This post follows a minibinder of 86 residues built against the C-terminal domain of an allophanate hydrolase from Actinomycetes. Allophanate hydrolase is an enzyme of microbial urea breakdown.

Target sequence: MVHMFLNGGAMRGGPLHDKLCGAPLVAETRSAPEYRFYSVGDRFPAMDPTDDHGHAVVGEVYDVSLDVLHDSLLPAEPEELELGVIRLADGQPCLAMVLRRNLRGHPSLTDISDLGSWNNYQEITS

Starting binder sequence: SEASSELSPRELEKLASIADKANFRNISRTIEELLDGDPELKREYGDEVEEALRNRSGAELFELAFFILSYAQERAEEEEDEDEEE

Modelled complex:
């Protein structure tokens, strides 16, 4: 079992929540303020680690098994993201999907770091 | 539970498969930063992390990251329990 930080469609109420296969919610929390946060073509969000003008990202931490991660969550993740490790606001490390480095600056990215929340972004743009 | 000490062959195969989807640069940087800020983690995992980085092995690094995250989670839970005991 390992903690994973989710900030997009697999959160509660999202279209991919069932991919967690009933993994327990551990916390509603934020990342450390070390990230940019993007909408990728308005299809899904992406965290991107940064040394400059970092923001906290709102999300949910789940306790996931290796089986759920390997067989369900990761296969559903978009190709634009890779599995990484991030820091939560309290300093605790956590698995999370991060933007692939070669997509930095891509025209499909909209910087939503000031909102820091995928659900809030979707409410504004819906 | 201390599952981080032993993983079955099946679990190790899944970790290796997951490592193919992992961002080695992000993980190595984050793990190094965690160890620099945490003497206990550095003592427990520092030598193995240095070896994985020297070998440039994504699979070894991700396996270590999995154990380090599990260790940090268990330690945080133990600290909460100890506060109640005192």
């Amino acid at each position: 079992m390992v903690h994973m930080f989710l900030n997009g469609g697999a959160m509660r109420g999202g279209p991919l929540h069932d991919k967690l296969c009933g993994a327990p919610l551990v916390a509603e929390t934020r990342s450390a303020p070390e990230y940019r946060f993007y909408s990728v073509g308005d299809r899904f969000p992406a965290m991107d680690p940064t040394d400059d003008h970092g923001h906290a990202v709102v999300g949910e931490v789940y306790d996931v098994s290796l089986d759920v991660l390997h067989d369900s969550l990761l296969p559903a993740e978009p190709e634009e993201l890779e599995l990484g490790v991030i820091r939560l606001a309290d300093g605790q490390p956590c698995l999370a999907m991060v933007l692939r480095r070669n997509l930095r600056g891509h025209p499909s990215l909209t910087d939503i770091s000031d909102l820091g929340s995928w659900n809030n972004y979707q409410e504004i743009t819906s | 539970s201390e599952a981080s000490s032993e993983l079955s062959p099946r679990e190790l195969e899944k970790l290796a498969s997951i490592a193919d989807k992992a961002n080695f640069r992000n993980i190595s940087r984050t793990i190094e930063e965690l160890l620099d800020g945490d003497p206990e983690l550095k003592r427990e995992y520092g030598d193995e992390v240095e070896e994985a980085l020297r070998n440039r092995s994504g699979a070894e690094l991700f396996e270590l990251a999995f154990f380090i995250l599990s260790y940090a989670q268990e330690r945080a839970e133990e600290e909460e329990d100890e506060d109640e005991e005192e």

Every verdict on binding below is a forecast drawn from scoring a modelled interface, and the structures are modelled too; nothing was measured.

In the starting model, three binder helices share the work. On helix 1, I18 sits against the target's L69, H70 and L74, L15 and E11 lie against its L66, and R10 and K14 form salt bridges with its acidic residues, D67 among them. At the loop that follows, binder K21 and N23 pair backbone to backbone with the target's L83. Helix 2 brings N26 and T30, whose side chains hydrogen-bond to the backbone of the target's V85, and R29, which forms a salt bridge with its D51. Helix 4 supplies a greasy face: F62, F66, L69 and A72 cover target residues including V2, P93, C94 and L95.

Each design below changes the parent sequence, meaning the best design so far. A design becomes the new parent only if its predicted binding is better.

### Design 1: A22V and L69S

This design put valine at A22, in the loop after helix 1, and serine at L69, in the middle of helix 4. Predicted binding is far weaker. L69 had packed against the target's V2, P93, C94 and L95; S69 kept only P93, adding a hydrogen bond to that residue's backbone. V22 made little contact, much like the alanine before it. The likely reason is that small, polar serine cannot replace leucine's greasy surface, though A22V was not tested apart.

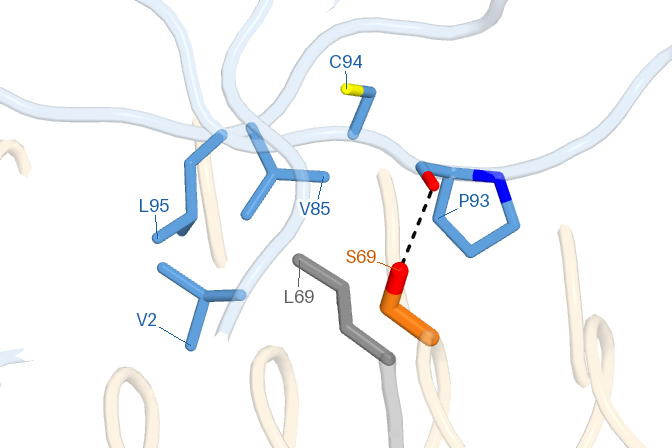
Binder swap L69S beside the target's V2, V85, P93, C94 and L95, with the old side chain gray, the new one orange and the target's residues blue. These views use one predicted model apiece and draw its polar contacts as dashes; only those that persist from model to model count as bonds in the text.

### Design 2: I18M, R25K and A65F

Here I18 on helix 1 became methionine, R25 on helix 2 became lysine, and A65 on helix 4 became phenylalanine. The design scores below the parent sequence. M18 held the target's L69, H70 and L74 and added L66, while F65 reached V85 and L95. K25, however, lost the packing that R25 had on the target's R101. Nearby, I27 let go of G84 and V85, and T30 lost its hydrogen bond to V85's backbone. Perhaps the bulk of F65 disturbed these neighbors, but the three swaps cannot be separated.

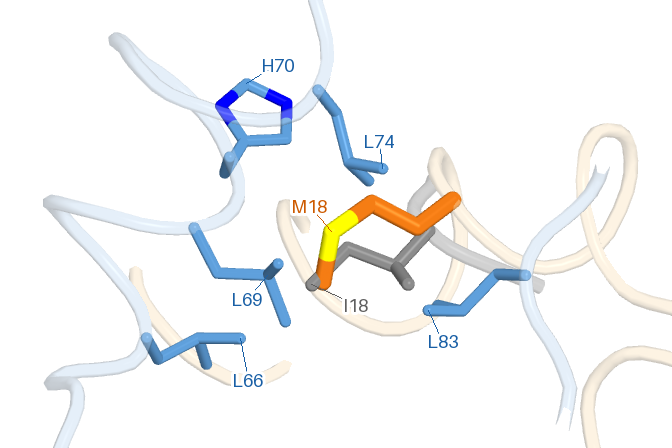
Binder swap I18M among the target's L66, L69, H70, L74 and L83.

### Design 3: R10L, L15K and F66S

Two swaps fell on helix 1, R10L and L15K, and one on helix 4, F66S. Together they are predicted to be strongly deleterious, and the model no longer placed the binder reliably, so its new contacts can't be read. What was at stake is clear: R10's salt bridge with the target's D67, L15's packing on L66, and F66's packing on V2 and L66. Plausibly, trading two greasy residues for a charged and a small polar one cost too much contact.

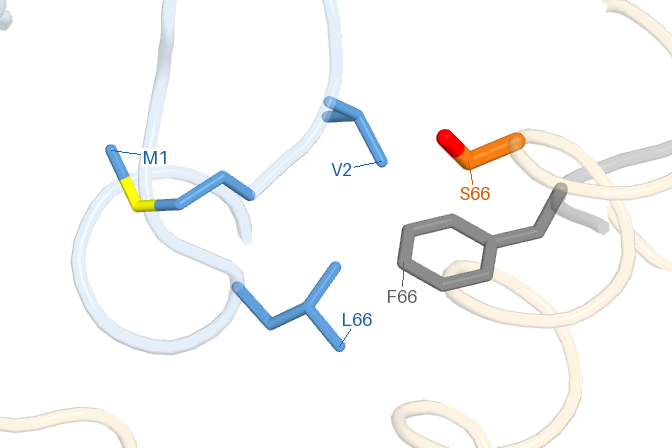
Binder swap F66S near the target's M1, V2 and L66.

### Design 4: E11Y and R25V

E11 on helix 1 became tyrosine, and R25 on helix 2 became valine. The pair is predicted to be neutral, and neither was carried forward. Y11 still packed on the target's L66, as E11 had. V25 still packed on the target's R101, now without a positive charge facing another. Binder K14 and I18 also picked up contact with L66. Relieving that repulsion may have helped a little, but no net gain showed.

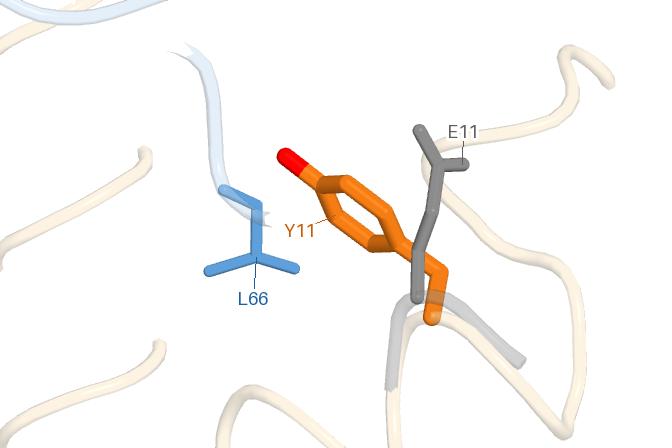
Binder swap E11Y against the target's L66.

### Design 5: L69E and A72E

Two glutamates went onto helix 4, at L69 and A72. The combination is predicted to diminish binding severely. L69's broad packing on the target's V2, P93, C94 and L95 gave way to contact with H3, including a hydrogen bond to its backbone. E72 left P93 and hydrogen-bonded to Q92 instead. New polar contacts evidently did not compensate, probably because charged side chains suit this greasy patch poorly.

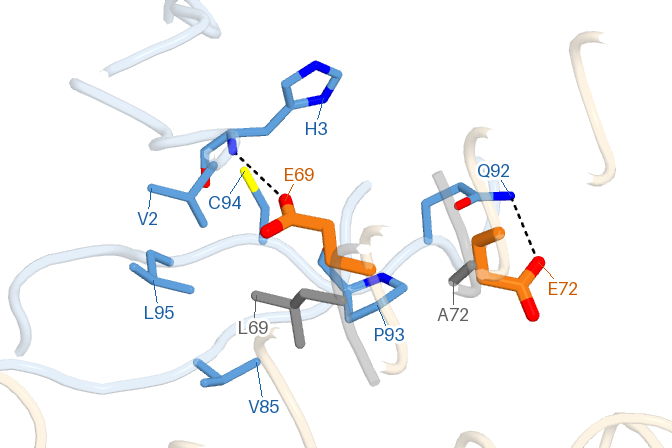
Binder swaps L69E and A72E near the target's V2, H3, V85, Q92, P93, C94 and L95.

### Design 6: L34F and F62K

This design changed L34 on helix 2 to phenylalanine and F62 on helix 4 to lysine. Predicted binding is much weaker, and the model offered no dependable placement. In the parent, L34 packed on the target's P93 and F62 on its L83 and L95. A lysine charge facing those two leucines is the likelier problem, but L34F was never tried without it.

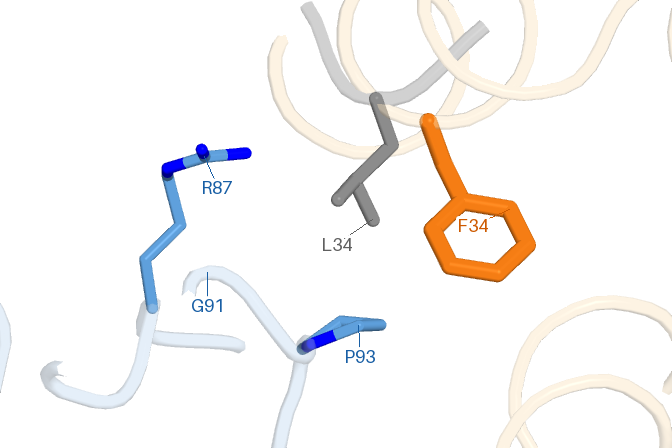
Binder swap L34F near the target's R87, G91 and P93.

### Design 7: R25V and A72I

R25V returned, this time alongside A72I on helix 4. Predicted binding is stronger, so both swaps joined the parent sequence. V25 again packed on the target's R101 without the like charge. I72 stayed on P93, the residue A72 had touched, and neighboring Q73 moved its hydrogen bond from H3's side chain to H3's backbone while also packing on V2. Since R25V had been neutral beside E11Y, the larger greasy side chain at 72 may account for much of the gain, though neither swap was tested alone.

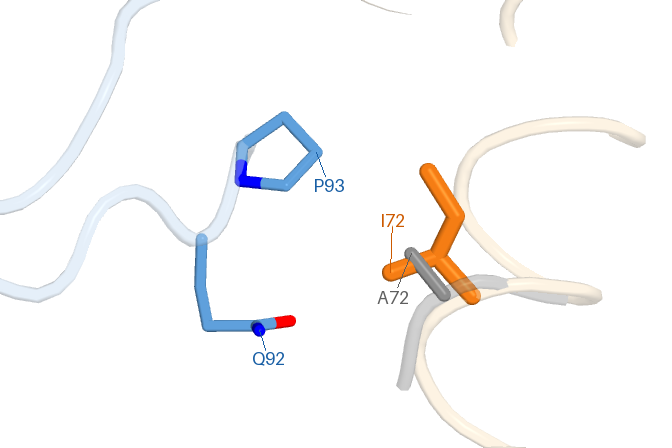
Binder swap A72I beside the target's Q92 and P93.

### Design 8: K14Q and I72V

On the new parent, K14 on helix 1 became glutamine and I72 became valine. Together they are predicted to be neutral, so the parent stayed. Q14 kept its packing on the target's L66 and H70, and replaced the salt bridges to D67 and D71 with one hydrogen bond to D67. V72 still packed on P93. Losing a charge pair apparently cost little here, perhaps because glutamine can still hydrogen-bond.

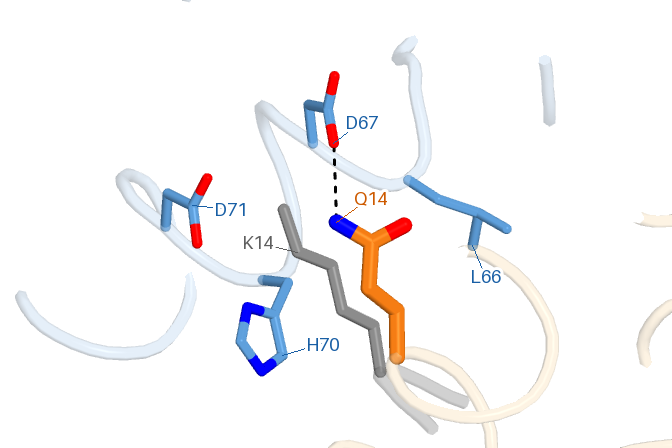
Binder swap K14Q near the target's L66, D67, H70 and D71.

### Design 9: K14Q, K21Y and A22R

K14Q came back with two swaps at the end of helix 1 and the start of the loop, K21Y and A22R. This design scores far below the parent sequence. Q14 kept its hydrogen bond to the target's D67, but Y21 lost the backbone pairing K21 had with L83. R22 sat near the target's R100, a like charge. Because K14Q had just proved tolerable, suspicion falls on the other two, with crowding or repulsion as possible causes.

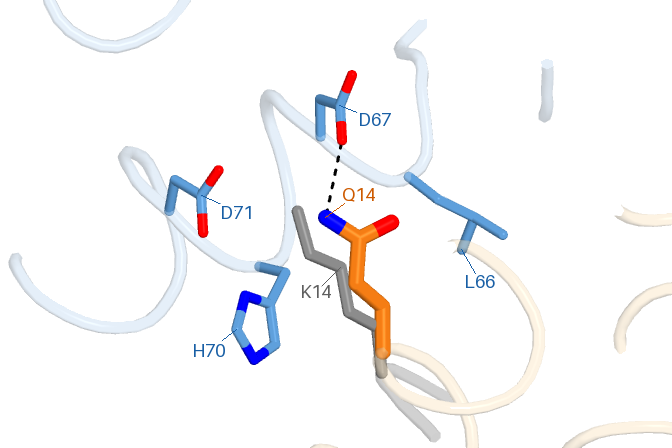
Binder swap K14Q, in its second appearance, near the target's L66, D67, H70 and D71.

### Design 10: F66E and I72M

Helix 4 took both changes: F66 to glutamate and I72 to methionine. They are predicted to be strongly deleterious, and no reliable pose emerged. F66 had packed on the target's V2, and I72 on P93. Swapping an aromatic ring for a negative charge beside a valine is the probable fault; what methionine does at 72 stays open.

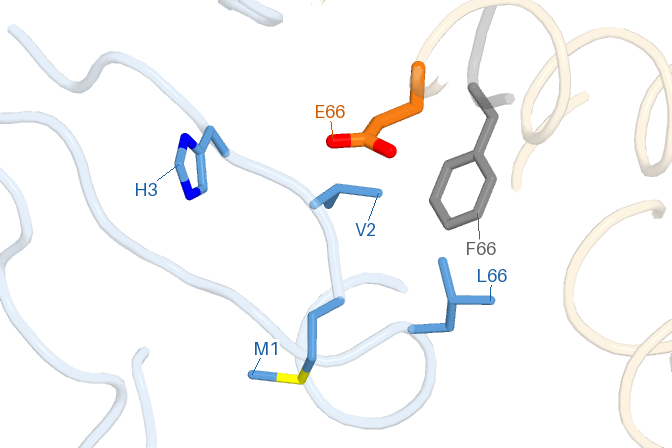
Binder swap F66E near the target's M1, V2, H3 and L66.

### Design 11: I18E and N23D

I18 on helix 1 became glutamate, and N23 in the loop became aspartate. Predicted binding is far weaker. E18 hydrogen-bonded to the target's H70 and still touched H70 and L74, but lost L69. D23 kept the backbone pairing with L83 and gained a salt bridge with the target's R101, while sitting close to the like-charged E82. The simplest guess is that a charge at 18 sits badly among leucines, though this design alone can't clear N23D.

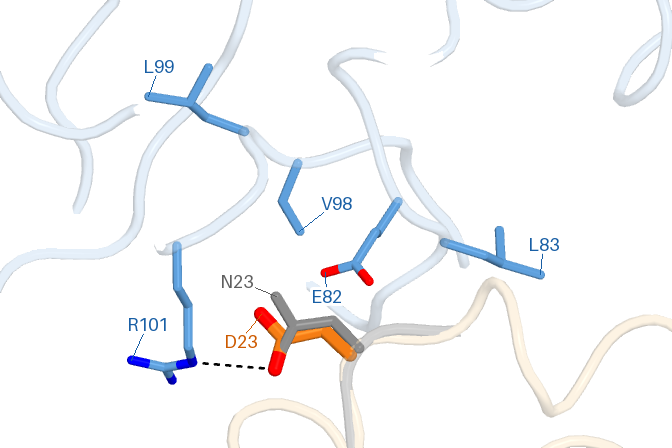
Binder swap N23D near the target's E82, L83, V98, L99 and R101.

### Design 12: K14Q, N23D and F66Y

K14Q and N23D both reappeared, joined by F66Y on helix 4. The trio is predicted to boost binding, and all three swaps entered the parent sequence. Y66 kept F66's packing on the target's V2, added L66, and hydrogen-bonded to M1's backbone. D23 packed on E82 and R101 and kept its pairing with L83; Q14 behaved as before. Tyrosine, aromatic but able to hydrogen-bond, may explain part of the gain, yet N23D could share it.

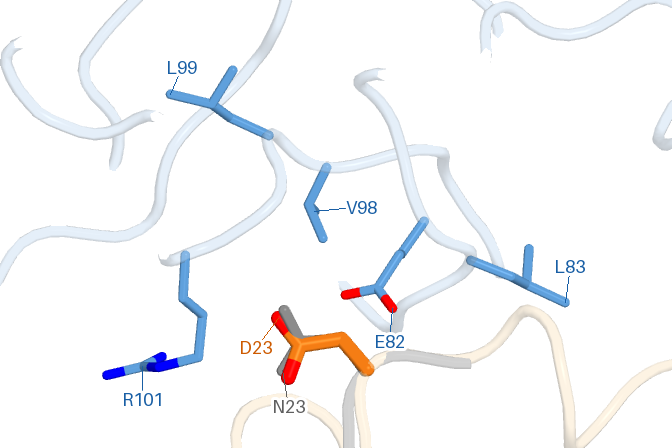
Binder swap N23D, in its second appearance, near the target's E82, L83, V98, L99 and R101.

### Design 13: K21R and L69V

K21 became arginine, and L69 became valine. This pair is predicted to be neutral, and the parent was kept. R21 held the backbone pairing with L83, and its side chain hydrogen-bonded to the backbone of the target's L74, P78 and L81. V69 kept V2 and P93 but lost V85, C94 and L95. The new hydrogen bonds may have offset the lost packing.

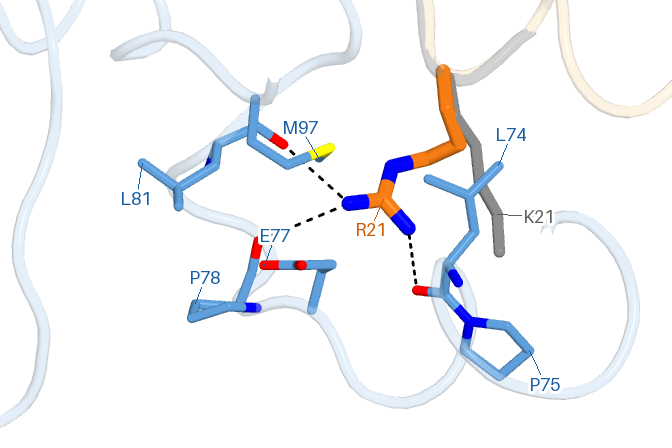
Binder swap K21R near the target's L74, P75, E77, P78, L81 and M97.

### Design 14: I18M, K21R and I72V

Three conservative swaps came together: I18M and K21R on helix 1, I72V on helix 4. Predicted binding is essentially unchanged. M18 held the target's L69, H70 and L74, R21 kept L74 and the pairing with L83, and V72 stayed on P93. Similar side chains making similar contacts is reason enough.

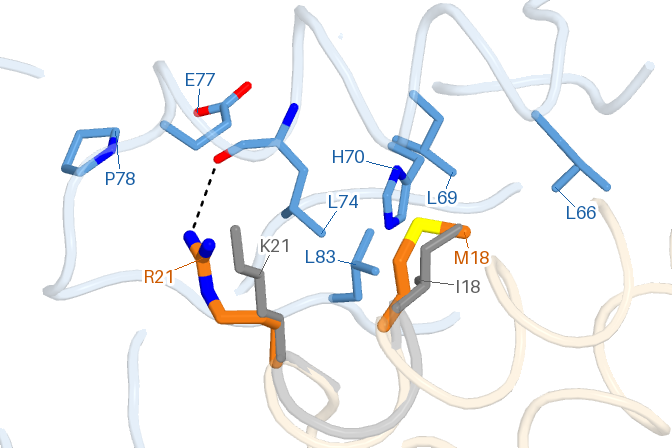
Binder swaps K21R and I18M near the target's L66, L69, H70, L74, E77, P78 and L83.

### Design 15: V25D, S70V and I72V

V25 on helix 2 became aspartate, while S70 and I72 on helix 4 became valines. The design scores level with the parent sequence. D25 had only slight contact with the target's R101, where V25 had packed; V70, like S70, hardly met M1; V72 kept P93. Position 25 probably lies where little depends on it.

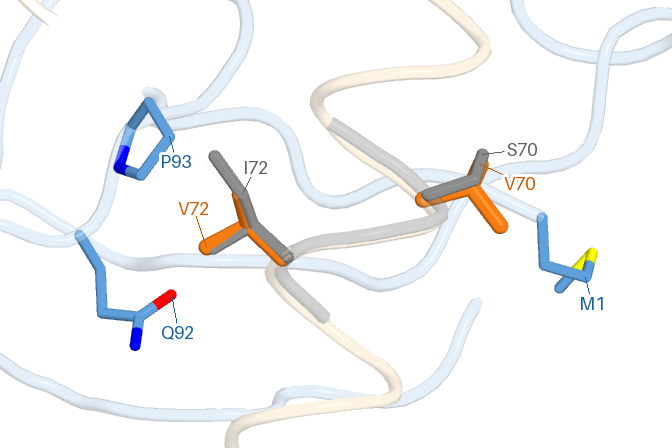
Binder swaps I72V and S70V near the target's M1, Q92 and P93.

### Design 16: L15Y, I18K and N26L

L15Y and I18K altered helix 1, and N26L altered helix 2. Predicted binding is much weaker, with no trustworthy pose. The parent's L15 packed on the target's L66, I18 on L69, H70 and L74, and N26 hydrogen-bonded to V85's backbone. Leucine cannot make that side-chain hydrogen bond, and lysine brings charge to a greasy site; either could be to blame.

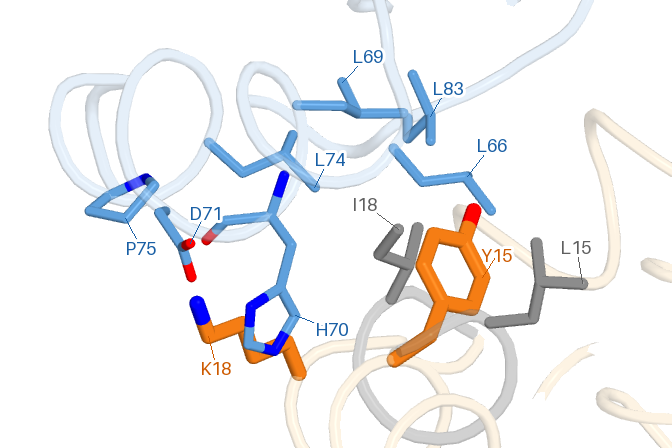
Binder swaps I18K and L15Y, laid onto the earlier design's pose, near the target's L66, L69, H70, D71, L74, P75 and L83.

### Design 17: K21R, V25D and I72V

This design recombined K21R, V25D and I72V. It is predicted to be neutral. R21 hydrogen-bonded to L74's backbone and kept its pairing with the target's L83, D25 again made slight contact with R101, and V72 held P93. Small gains and losses seem to have cancelled.

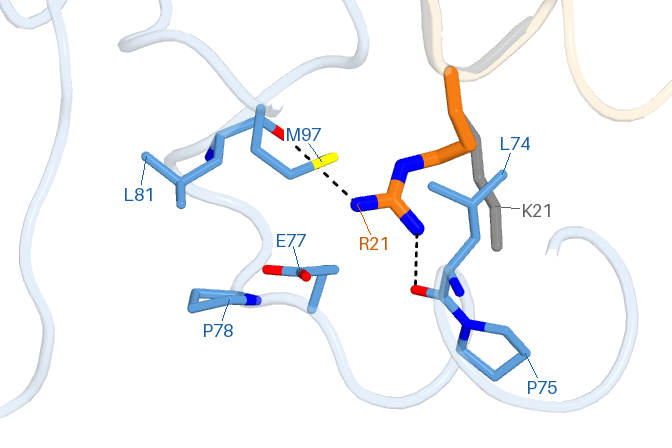
Binder swap K21R, alongside V25D and I72V, near the target's L74, P75, E77, P78, L81 and M97.

### Design 18: K21R and G37E

K21R was paired with G37E, at a helix 2 position that had made no steady contact. No real change in predicted binding followed. E37 formed a salt bridge with the target's R87, and R21 hydrogen-bonded to L74's backbone. The contacts don't show why the extra salt bridge brought no gain; perhaps it is too exposed to count for much.

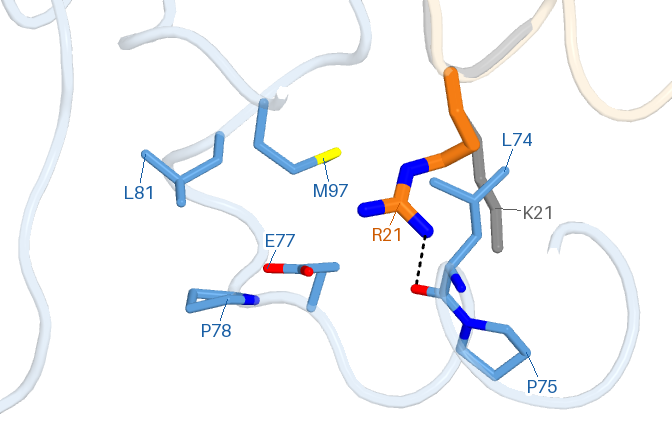
Binder swap K21R, alongside G37E, near the target's L74, P75, E77, P78, L81 and M97.

### The final design

The best design overall is the twelfth, which carries K14Q, N23D, R25V, F66Y and A72I. Its predicted binding is far stronger than the starting design's.

Final binder sequence: SEASSELSPRELEQLASIADKADFVNISRTIEELLDGDPELKREYGDEVEEALRNRSGAELFELAYFILSYIQERAEEEEDEDEEE

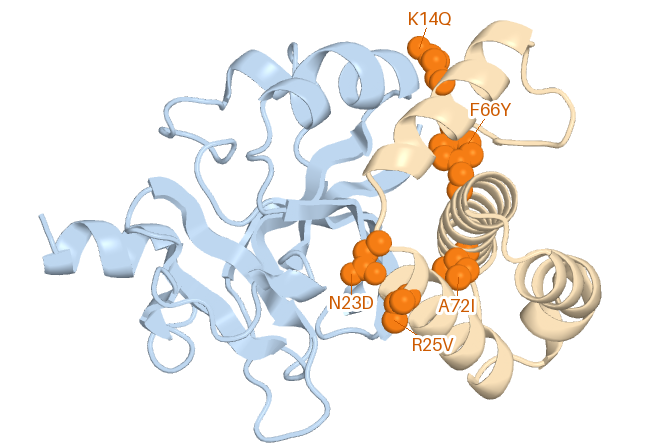
The whole final complex, with the target pale blue, the binder pale orange and the side chains that differ from the start shown as orange spheres.

### What this target wants from a binder

The predictions favor a greasy helix 4 laid over the target's V2, P93 and L95. Position 69 wants a branched aliphatic: leucine is the safe choice and valine looked tolerable, while designs with serine or glutamate fell far behind. Position 72 suits isoleucine or valine on P93. Position 66 wants an aromatic, with tyrosine a promising choice, and position 62 is best left as phenylalanine.

On helix 1, position 18 favors isoleucine, with methionine a possible stand-in, among the target's L69, H70 and L74; both designs that put a charge there did badly. Leucine at 15 is worth keeping against L66. Position 14 accepts lysine or glutamine near D67, and 21 accepts lysine or arginine, provided the backbone pairing with L83 survives.

Position 25 looks forgiving, since valine and aspartate were both tolerated. Aspartate at 23 appeared in the best design, but its own share is unproven. Both changes at A22 came in poor designs, so caution is sensible there, without a firm verdict.

Above all, the predictions favor avoiding charge on the greasy patches: new hydrogen bonds there did not make up for lost packing.